Q: The target is an EthD domain-containing protein: MHLIVFSSPRAGMDEEYNTWYTEVHIPDMLEIPGVKSCTRLRAQPVGGQPPEFAYQADYDIDGDAGAVLKEIKDRSTDGRIRLSPSIDPAAMKVTVWESL

The starting binder is an antibody Fv: VH: EVQLVQSGAEVKKPGASVKVSCKASGYTFTSYEIHWVRQAPGQGLEWIGGINPYSGTTVYRRKFQGRVTMTADTSTSTVYMELSSLRSEDTAVYYCARRESGGYFDVWGQGTLVTVSS VL: DVQVTQSPSSLSASVGDRVTITCRSSQSVLRIYLINFLSWYLHKPGKAPQLLIYEASKRASGVPDRFSGSGSGTDFTLTISSLQPEDFATYYCMQAFNFRGTFGQGTKVEIK

The two are predicted to dock like this:
């Protein structure tokens, strides 16, 4: 299972966002049971068309993605997932994928 | 004081293009997206799209894809919206608005009336 | 795409009345961090829209206490506790996801 998150930070805050994501957010996410790893990607234009989102995070999930999403909810609420002021929560798209 | 000041009213014929400007002041221009919203007579508010002036990245409502282009000039703190192949149903007041993190519009321009008539 | 429906489309009320407007999203997108991406705007003819409520329940700067927002998920409510003469206007909710915005069709609040 893969949890794939597309995102763009608040305008002009890419450096702060990427530092937080790598140094704070991924470690917090890896504490969740079933979250095995995360690969981060930066979007590239295709055919001169700018990408919809600047970044992608691909979480490799062992087990039920629904359970992981519930843990993200709980840990964001109680502070075990530490958030950054660089986040733009309305500029995110959360998707779930299974391997064929 | 944060302000968005738009260019003046336009009258256009069907098939033409219009380019509306939105000049920002009172804040760091590259730290906020600028989005465009219109209201046709007797209709509600309709979101058109937006631009990130830091990266130049744009997002457009599917309905306008291919007819709308948004650009930013950081040297003048100005965003432009160009709408091409105008139709009579494009007659509307066009607003620019500053987008905050979380996707809401906290500051609005005064509006620009675009009239498309044969 | 997401559809956003307001109810009612219009209403008539008197100064001092309690007014309730609802906003419903037709489709959920997966969300992270449990932040409600809904805002409310007031719009009068000849004027720019004015932000009233953001993140479902937070009042914008300078917005009077009589305006409140509530709800989460797909169902949201704007309440005006005691309608004032300046509150006769059209009200819009907007749902924001993935950089995009979707306005409800509006609710016209008219003097009775």
């Amino acid at each position: 299972m893969h949890l794939i998150v597309f995102s763009s930070p608040r305008a002009g805050m890419d450096e702060e966002y990427n530092t937080w994501y790598t140094e704070v957010h991924i470690p917090d996410m890896l504490e969740i049971p079933g979250v095995k790893s995360c690969t981060r990607l930066r979007a590239q234009p295709v055919g001169g068309q700018p990408p919809e989102f600047a970044y992608q995070a691909d979480y490799d999930i062992d087990g039920d993605a629904g359970a992981v999403l519930k843990e993200i909810k709980d840990r964001s609420t109680d502070g075990r997932i530490r958030l950054s002021p660089s986040i733009d929560p309305a500029a995110m798209k959360v998707t779930v994928w299974e391997s064929l | 004081e944060v302000q968005l000041v738009q260019s003046g009213a336009e009258v256009k014929k069907p098939g033409a293009s219009v380019k509306v400007s939105c000049k920002a002041s009172g804040y760091t221009f590259t730290s906020y997206e600028i989005h465009w919203v219109r209201q046709a007579p007797g209709q509600g508010l309709e979101w058109i799209g937006g631009i990130n002036p830091y990266s130049g990245t744009t997002v457009y409502r599917r309905k306008f894809q291919g007819r709308v282009t948004m650009t930013a000039d950081t040297s003048t703190s100005t965003v432009y919206m160009e709408l091409s192949s105008l139709r009579s149903e494009d007659t509307a007041v066009y607003y620019c608005a500053r987008r905050e993190s979380g996707g809401y519009f906290d500051v609005w321009g005064q509006g620009t009336l675009v009239t498309v008539s044969s | 795409d997401v559809q956003v429906t307001q109810s009612p489309s219009s209403l008539s009320a008197s100064v001092g009345d309690r007014v309730t407007i609802t906003c419903r999203s037709s489709q959920s997108v997966l969300r992270i961090y449990l932040i409600n991406f809904l805002s409310w705007y007031l719009h009068k003819p000849g004027k720019a829209p004015q932000l009233l409520i953001y993140e479902a329940s937070k009042r914008a700067s300078g917005v009077p206490d009589r305006f409140s927002g509530s709800g989460s998920g797909t169902d949201f409510t704007l309440t005006i506790s005691s309608l004032q003469p300046e509150d006769f206007a059209t009200y819009y909710c907007m749902q924001a996801f993935n950089f995009r915005g979707t306005f409800g069709q509006g609710t016209k609040v008219e003097i009775k």

A: All structures and effects discussed here are computed predictions rather than measurements.

Q: Numbering each chain sequentially, would a mutant with heavy p.Ser31Val in CDR-H1 and light p.Phe99Trp in CDR-L3 bind less well than the start?

A: The start has no reliable pose, so its contacts are unknown. Yes, the mutant is predicted to bind less well. Its placement is uncertain too, leaving the drop unexplained.

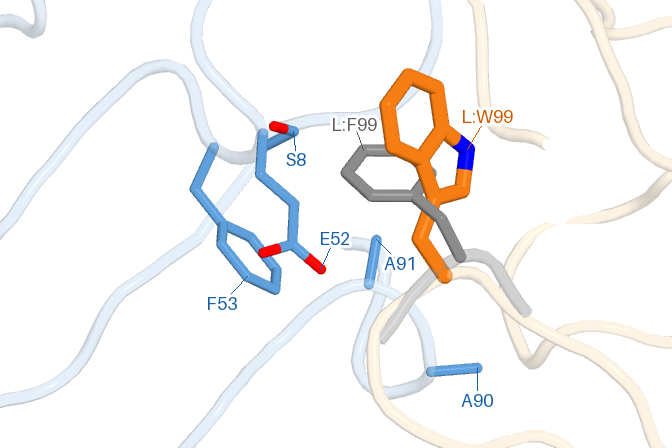
Light p.Phe99Trp is shown with the old side chain gray, the new one orange, and target Ser8, Glu52, Phe53, Ala90 and Ala91 blue. Throughout, dashed lines are the polar contacts of just the one model drawn; the text follows the consensus of the predictions, so the two can differ.

Q: How would heavy p.Ser31Tyr alone change engagement with the target?

A: It weakens predicted engagement. Neither the serine nor the larger tyrosine can be placed reliably against the target, so no structural reason emerges.

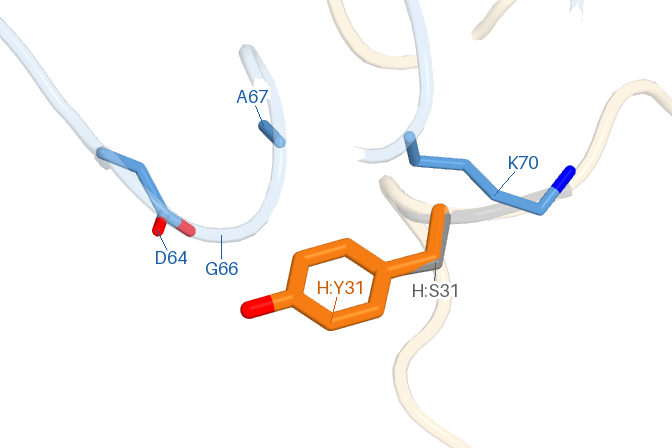
Heavy p.Ser31Tyr appears with target Asp64, Gly66, Ala67 and Lys70, the old binder overlaid on the new pose.

Q: Should heavy p.Gly103His in CDR-H3 and light p.Ile35Trp in CDR-L1 go into affinity maturation?

A: No, together they seem to undermine modelled binding. Both add bulk, but the pose remains too uncertain to interpret. The start is still the current lead.

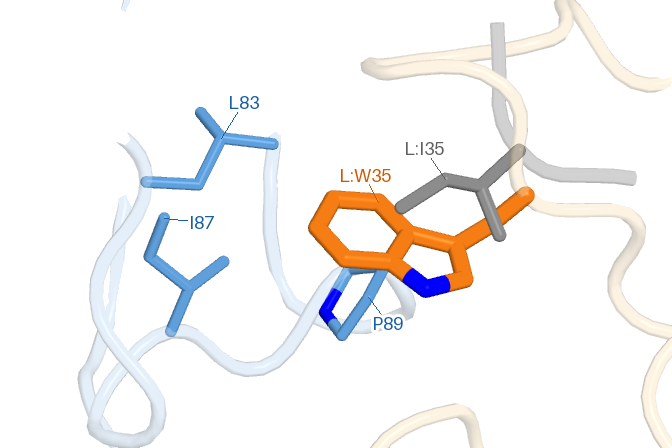
Light p.Ile35Trp is drawn with target Leu83, Ile87 and Pro89.

Q: What verdict would you give light p.Arg31Ser in CDR-L1 with light p.Asn98Glu and p.Phe99Arg in CDR-L3?

A: Favourable: predicted binding rises sharply, and all three enter the current lead. A defined pose appears, with light Glu98 and Arg99 both forming backbone-to-backbone hydrogen bonds with target Ala90. Glu98 also rests against target Lys93, while Arg99 meets target Ala91 and hydrogen-bonds to the backbone of target Glu52. Light Ser31 makes no consistent contact. Arginine may suit these target loops because its side chain donates hydrogen bonds that phenylalanine's cannot, though no substitution can take the credit alone.

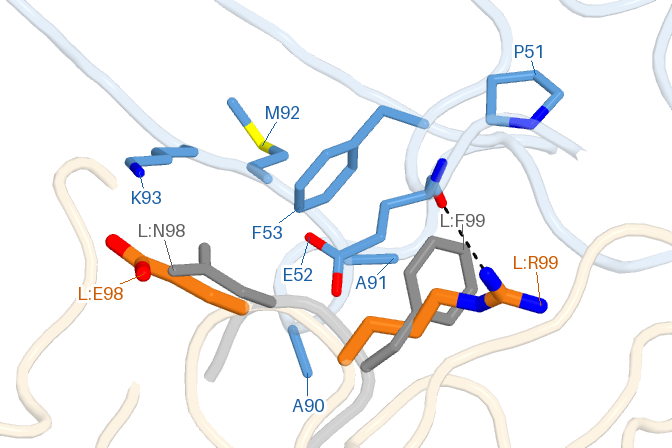
Light p.Asn98Glu and p.Phe99Arg are shown with target Pro51 to Phe53 and Ala90 to Lys93.

Q: In this pose, heavy Ser31 just grazes target Ala11. Does heavy p.Ser31Val alone make the current lead stick better?

A: No, predicted binding is worse. Valine only brushes target Arg10 and Ala11. Heavy Tyr32 replaces heavy Ser101 in packing against Arg10, and heavy Gly102 gains a backbone hydrogen bond to target Asp88. These mixed changes do not clearly explain the loss.

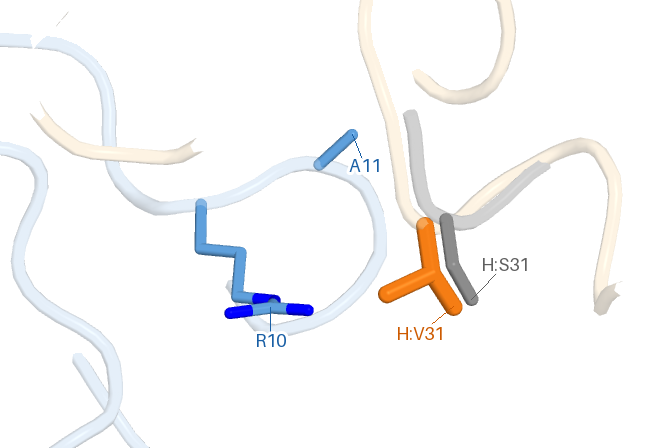
Heavy p.Ser31Val is shown beside target Arg10 and Ala11.

Q: Heavy Gly103 has marginal contact with target Ala90. Does p.Gly103Leu improve or worsen binding?

A: It worsens it in the prediction. Leucine adds no real packing, heavy Glu100 loses its salt bridge to target Arg10, and heavy Ser101 stops packing against target Asp88. Heavy Glu33 also approaches the like-charged Asp88. Replacing the flexible glycine may distort CDR-H3, outweighing new contacts of heavy Tyr54 and Thr57 with target Asp14 and Ala54, respectively.

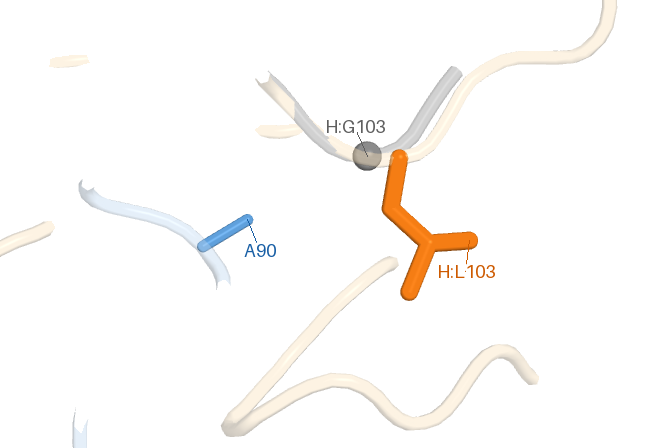
Heavy p.Gly103Leu is drawn with target Ala90.

Q: Heavy Tyr54 in CDR-H2 lies against target Gly12. In CDR-H3, heavy Arg99 forms a salt bridge with target Asp88, and heavy Gly102 skims target Asp88 and Ala90. Would combining p.Tyr54Asn, p.Arg99Thr and p.Gly102Arg give weaker binding than the current lead?

A: Yes, weaker binding is expected. Heavy Asn54 keeps the Gly12 contact and hydrogen-bonds to target Asp14, and heavy Thr30 gains a backbone bond with Gly12. However, Thr99 loses the salt bridge, heavy Arg102 sits near target Arg10, and heavy Glu33 nears Asp88. Poorer charge matching is a plausible cause, although the three effects cannot be separated.

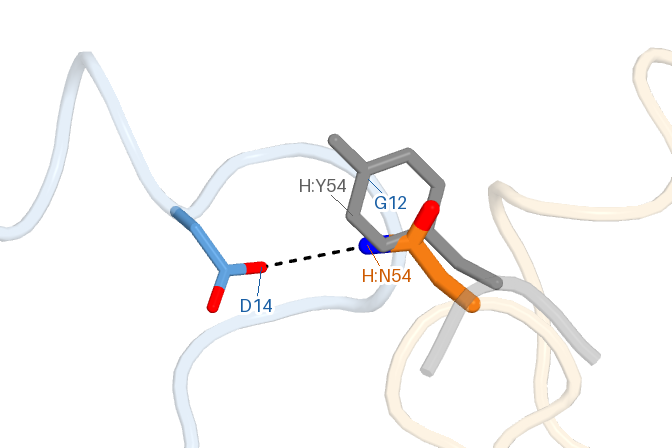
Heavy p.Tyr54Asn appears with target Gly12 and Asp14.

Q: Light Arg100 in CDR-L3 makes a salt bridge with target Glu52. How would p.Arg100Asn change engagement?

A: It weakens computed engagement. The shorter, neutral asparagine hardly reaches Glu52, suggesting that this position needs arginine's length and positive charge.

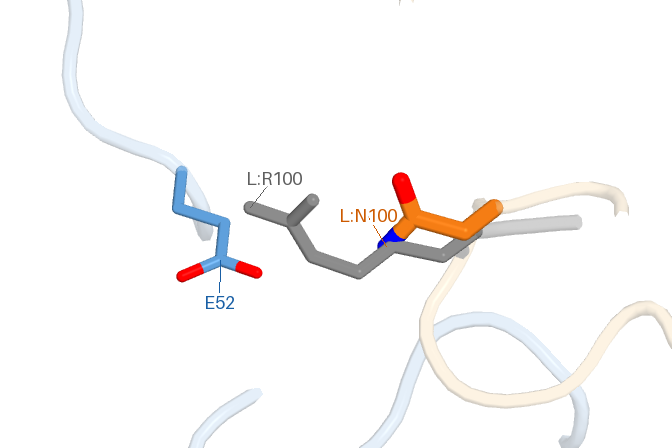
Light p.Arg100Asn is shown with target Glu52.

Q: Heavy Glu33 in CDR-H1 has no stable contact, while heavy Ser101 in CDR-H3 hydrogen-bonds to target Arg10 and nestles against it and target Asp88. Should p.Glu33Ala with p.Ser101Tyr go into affinity maturation?

A: No, the pair is predicted to undermine binding. Tyr101 keeps both packing contacts but loses the hydrogen bond, while heavy Gly102 gains a backbone bond to Asp88. Serine's short reach may position its hydroxyl better, but the alanine could also contribute.

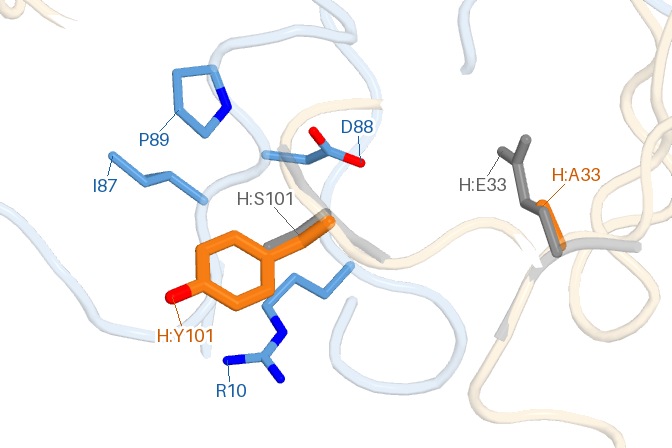
Heavy p.Ser101Tyr and p.Glu33Ala are drawn with target Arg10, Ile87, Asp88 and Pro89.

Q: Heavy Glu33 still lacks a steady partner, light Ile35 grazes target Pro89, and light Ala96 in CDR-L3 grazes target Ala90. What is your verdict on heavy p.Glu33Asp with light p.Ile35Leu and p.Ala96Gly?

A: Unfavourable: modelled binding goes down. Leu35 sits more fully against Pro89, Asp33 brushes target Ala11, and Gly96 keeps a faint contact with Ala90. These contacts do not account for the decline.

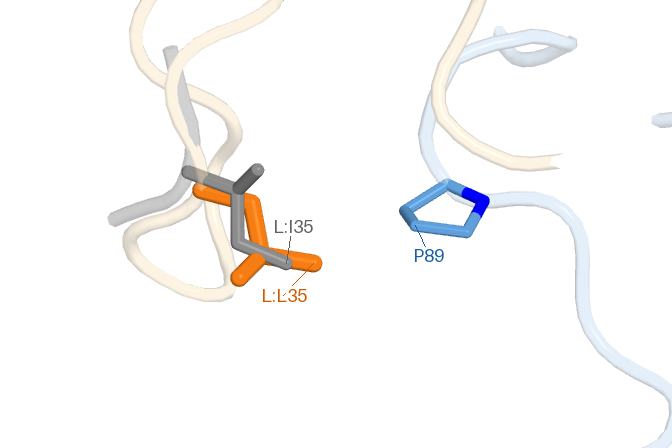
Light p.Ile35Leu appears beside target Pro89.

Q: Heavy Gly102 only skims target Asp88 and Ala90. Does p.Gly102Ser make the binder stick better?

A: Yes, it improves predicted binding and joins the current lead. Serine makes the same faint contacts, and heavy Glu33 moves near Asp88, normally an unfavourable pairing, so the contacts do not explain the gain. Serine might steady the loop by being less flexible than glycine.

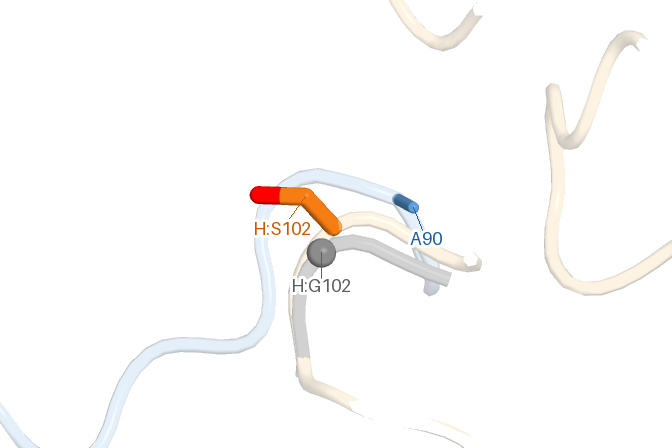
Heavy p.Gly102Ser is shown with target Ala90.

Q: Light Glu98 bonds through its backbone to target Ala90 and leans on target Lys93. Can you tell me whether p.Glu98Tyr improves or worsens binding?

A: It greatly worsens predicted binding. Tyrosine keeps the backbone bond and spreads across target Phe53, Met92 and Lys93. Yet light Arg99 loses its packing against Phe53, and target Arg10 loses both its salt bridge with heavy Glu100 and its hydrogen bond with heavy Ser101. The ring may shift the binder, gaining local packing at the expense of polar contacts elsewhere.

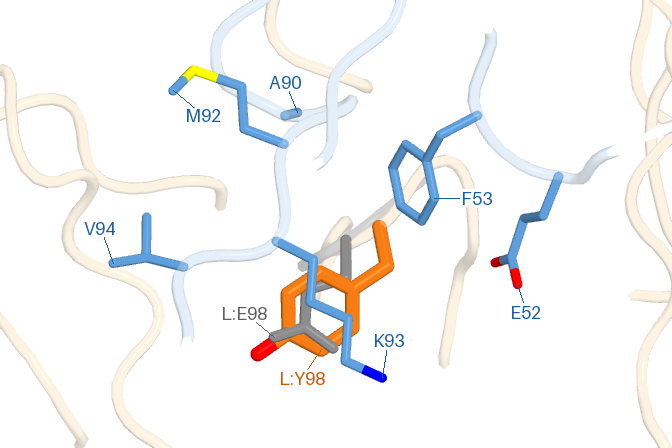
Light p.Glu98Tyr is drawn with target Glu52, Phe53, Ala90 and Met92 to Val94.

Q: Heavy Arg99 pairs with target Asp88, and light Ile32 in CDR-L1 contacts target Ile72. Light Arg99 bonds to the backbones of target Glu52 and Ala90 and lies against target Phe53 and Ala91. Would a mutant with heavy p.Arg99Leu, light p.Ile32Tyr and light p.Arg99Phe bind less well?

A: Yes, far less well in the prediction, and no reliable pose remains. Exchanging both arginines for hydrophobic residues probably removes polar anchors, though the tyrosine's share is unknown.

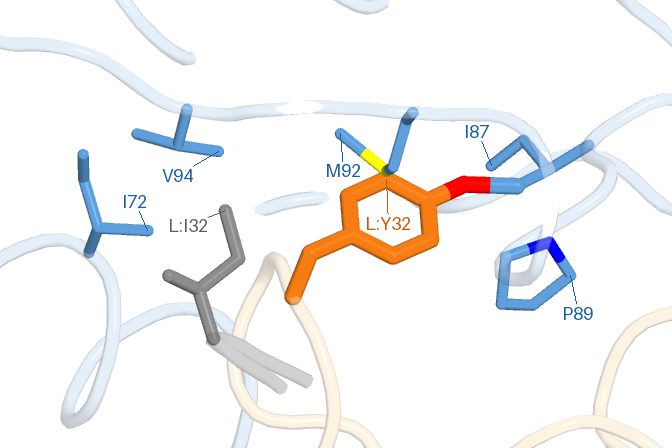
Light p.Ile32Tyr appears with target Ile72, Ile87, Pro89, Met92 and Val94.

Q: In CDR-L1, light Leu34 rests on target Lys73, and light Phe37 on target Pro89 and Ala90. How would p.Leu34Gly with p.Phe37Leu change engagement?

A: They greatly strengthen predicted engagement, and both enter the current lead. Gly34 scarcely meets Lys73, while Leu37 keeps both contacts. Light Ile32 and Tyr33 gain packing against target Leu69 and Ile72, respectively, although heavy Thr57 loses it with target Pro51 and light Arg99 with target Phe53. The smaller residues may together let CDR-L1 settle against the target helix.

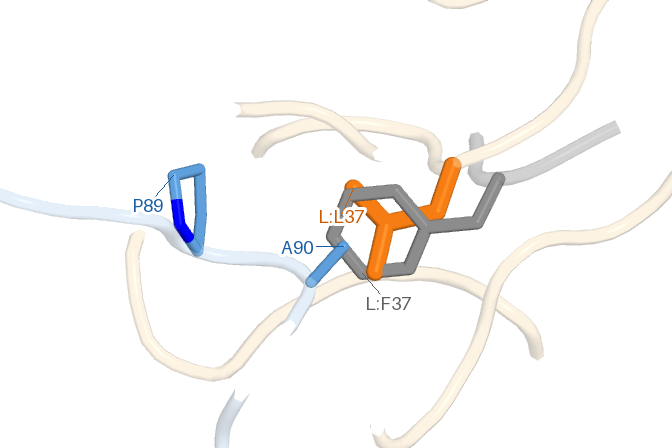
Light p.Phe37Leu is shown with target Pro89 and Ala90.

Q: Heavy Tyr54 now covers target Ala11 and Gly12, and light Ser31 sits against target Pro89. Should heavy p.Tyr54Phe with light p.Ser31Ala go into affinity maturation?

A: No, they seem to undermine computed binding. Phe54 retains only Gly12, Ala31 hardly reaches Pro89, and heavy Asn52 leaves Ala11. Heavy Tyr32 gains packing and a hydrogen bond with target Arg10, but light Glu98 approaches the like-charged target Glu52. Looser packing and repulsion may be responsible, though neither lost hydroxyl can be singled out.

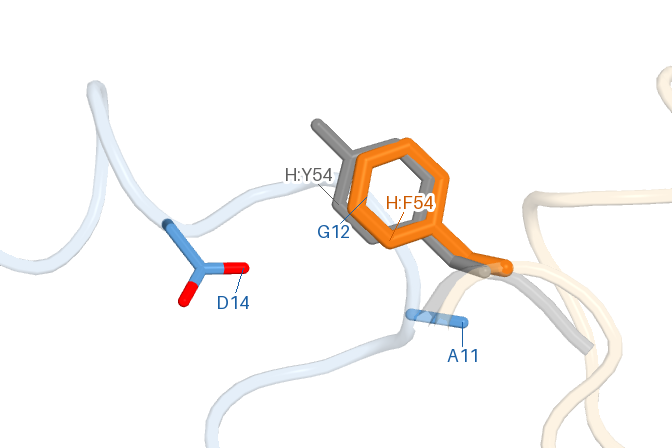
Heavy p.Tyr54Phe is drawn with target Ala11, Gly12 and Asp14.

Q: What verdict would you give heavy p.Tyr54Glu alone, replacing that same ring over target Ala11 and Gly12?

A: Neutral: predicted binding is about flat, and the current lead stays. Glu54 loses the ring's packing and sits near the negatively charged target Asp14, while heavy Asn52 leaves Ala11. A new backbone hydrogen bond from heavy Ser102 to target Asp88 may compensate, or the ring may simply contribute little.

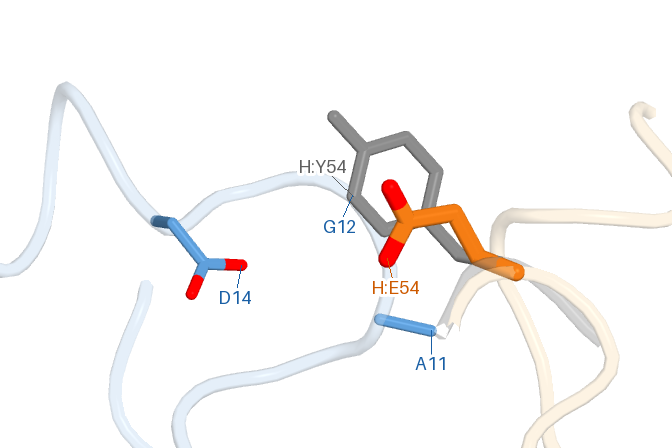
Heavy p.Tyr54Glu appears with target Ala11, Gly12 and Asp14.

Q: Which design is best overall?

A: The one carrying heavy p.Gly102Ser and light p.Arg31Ser, p.Leu34Gly, p.Phe37Leu, p.Asn98Glu and p.Phe99Arg. It has a confidently modelled interface and is predicted to bind far better than the start.

Its sequence is: VH: EVQLVQSGAEVKKPGASVKVSCKASGYTFTSYEIHWVRQAPGQGLEWIGGINPYSGTTVYRRKFQGRVTMTADTSTSTVYMELSSLRSEDTAVYYCARRESSGYFDVWGQGTLVTVSS VL: DVQVTQSPSSLSASVGDRVTITCRSSQSVLSIYGINLLSWYLHKPGKAPQLLIYEASKRASGVPDRFSGSGSGTDFTLTISSLQPEDFATYYCMQAFERRGTFGQGTKVEIK

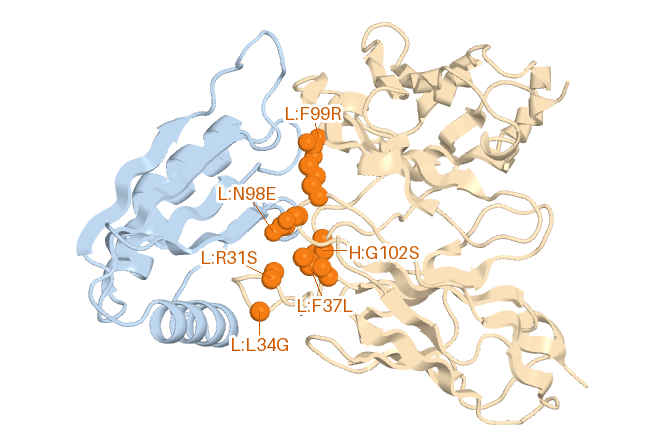
The final complex shows the target in pale blue and the binder in pale orange, with side chains that differ from the start as orange spheres.

Q: What does this target want from a binder?

A: The predictions favour matched charges on the target's loops: heavy Arg99 with target Asp88, heavy Glu100 with target Arg10, and light Arg100 with target Glu52. Only the last is probed by a single substitution. They also favour light Glu98 and Arg99, whose backbones hold target Ala90, and small CDR-H3 residues, namely heavy Ser101, Ser102 and Gly103.

CDR-L1 supplies the main hydrophobic packing. Light Ile32 meets target Leu69, Ile72, Met92 and Val94. Light Tyr33 hydrogen-bonds to target His25 and lies among target Ile72, Ser76, Leu83, Ile87 and Met92. Light Ser31, Ile35 and Leu37 gather around target Pro89, and the smaller light Gly34 and Leu37 are favoured as a pair.

Heavy position 54 tolerates glutamate, but the predictions disfavour removing the anchoring arginines or adding bulk at heavy positions 31 and 103. They also disfavour tyrosine at light position 98, where extra local packing comes with the loss of polar contacts across the interface.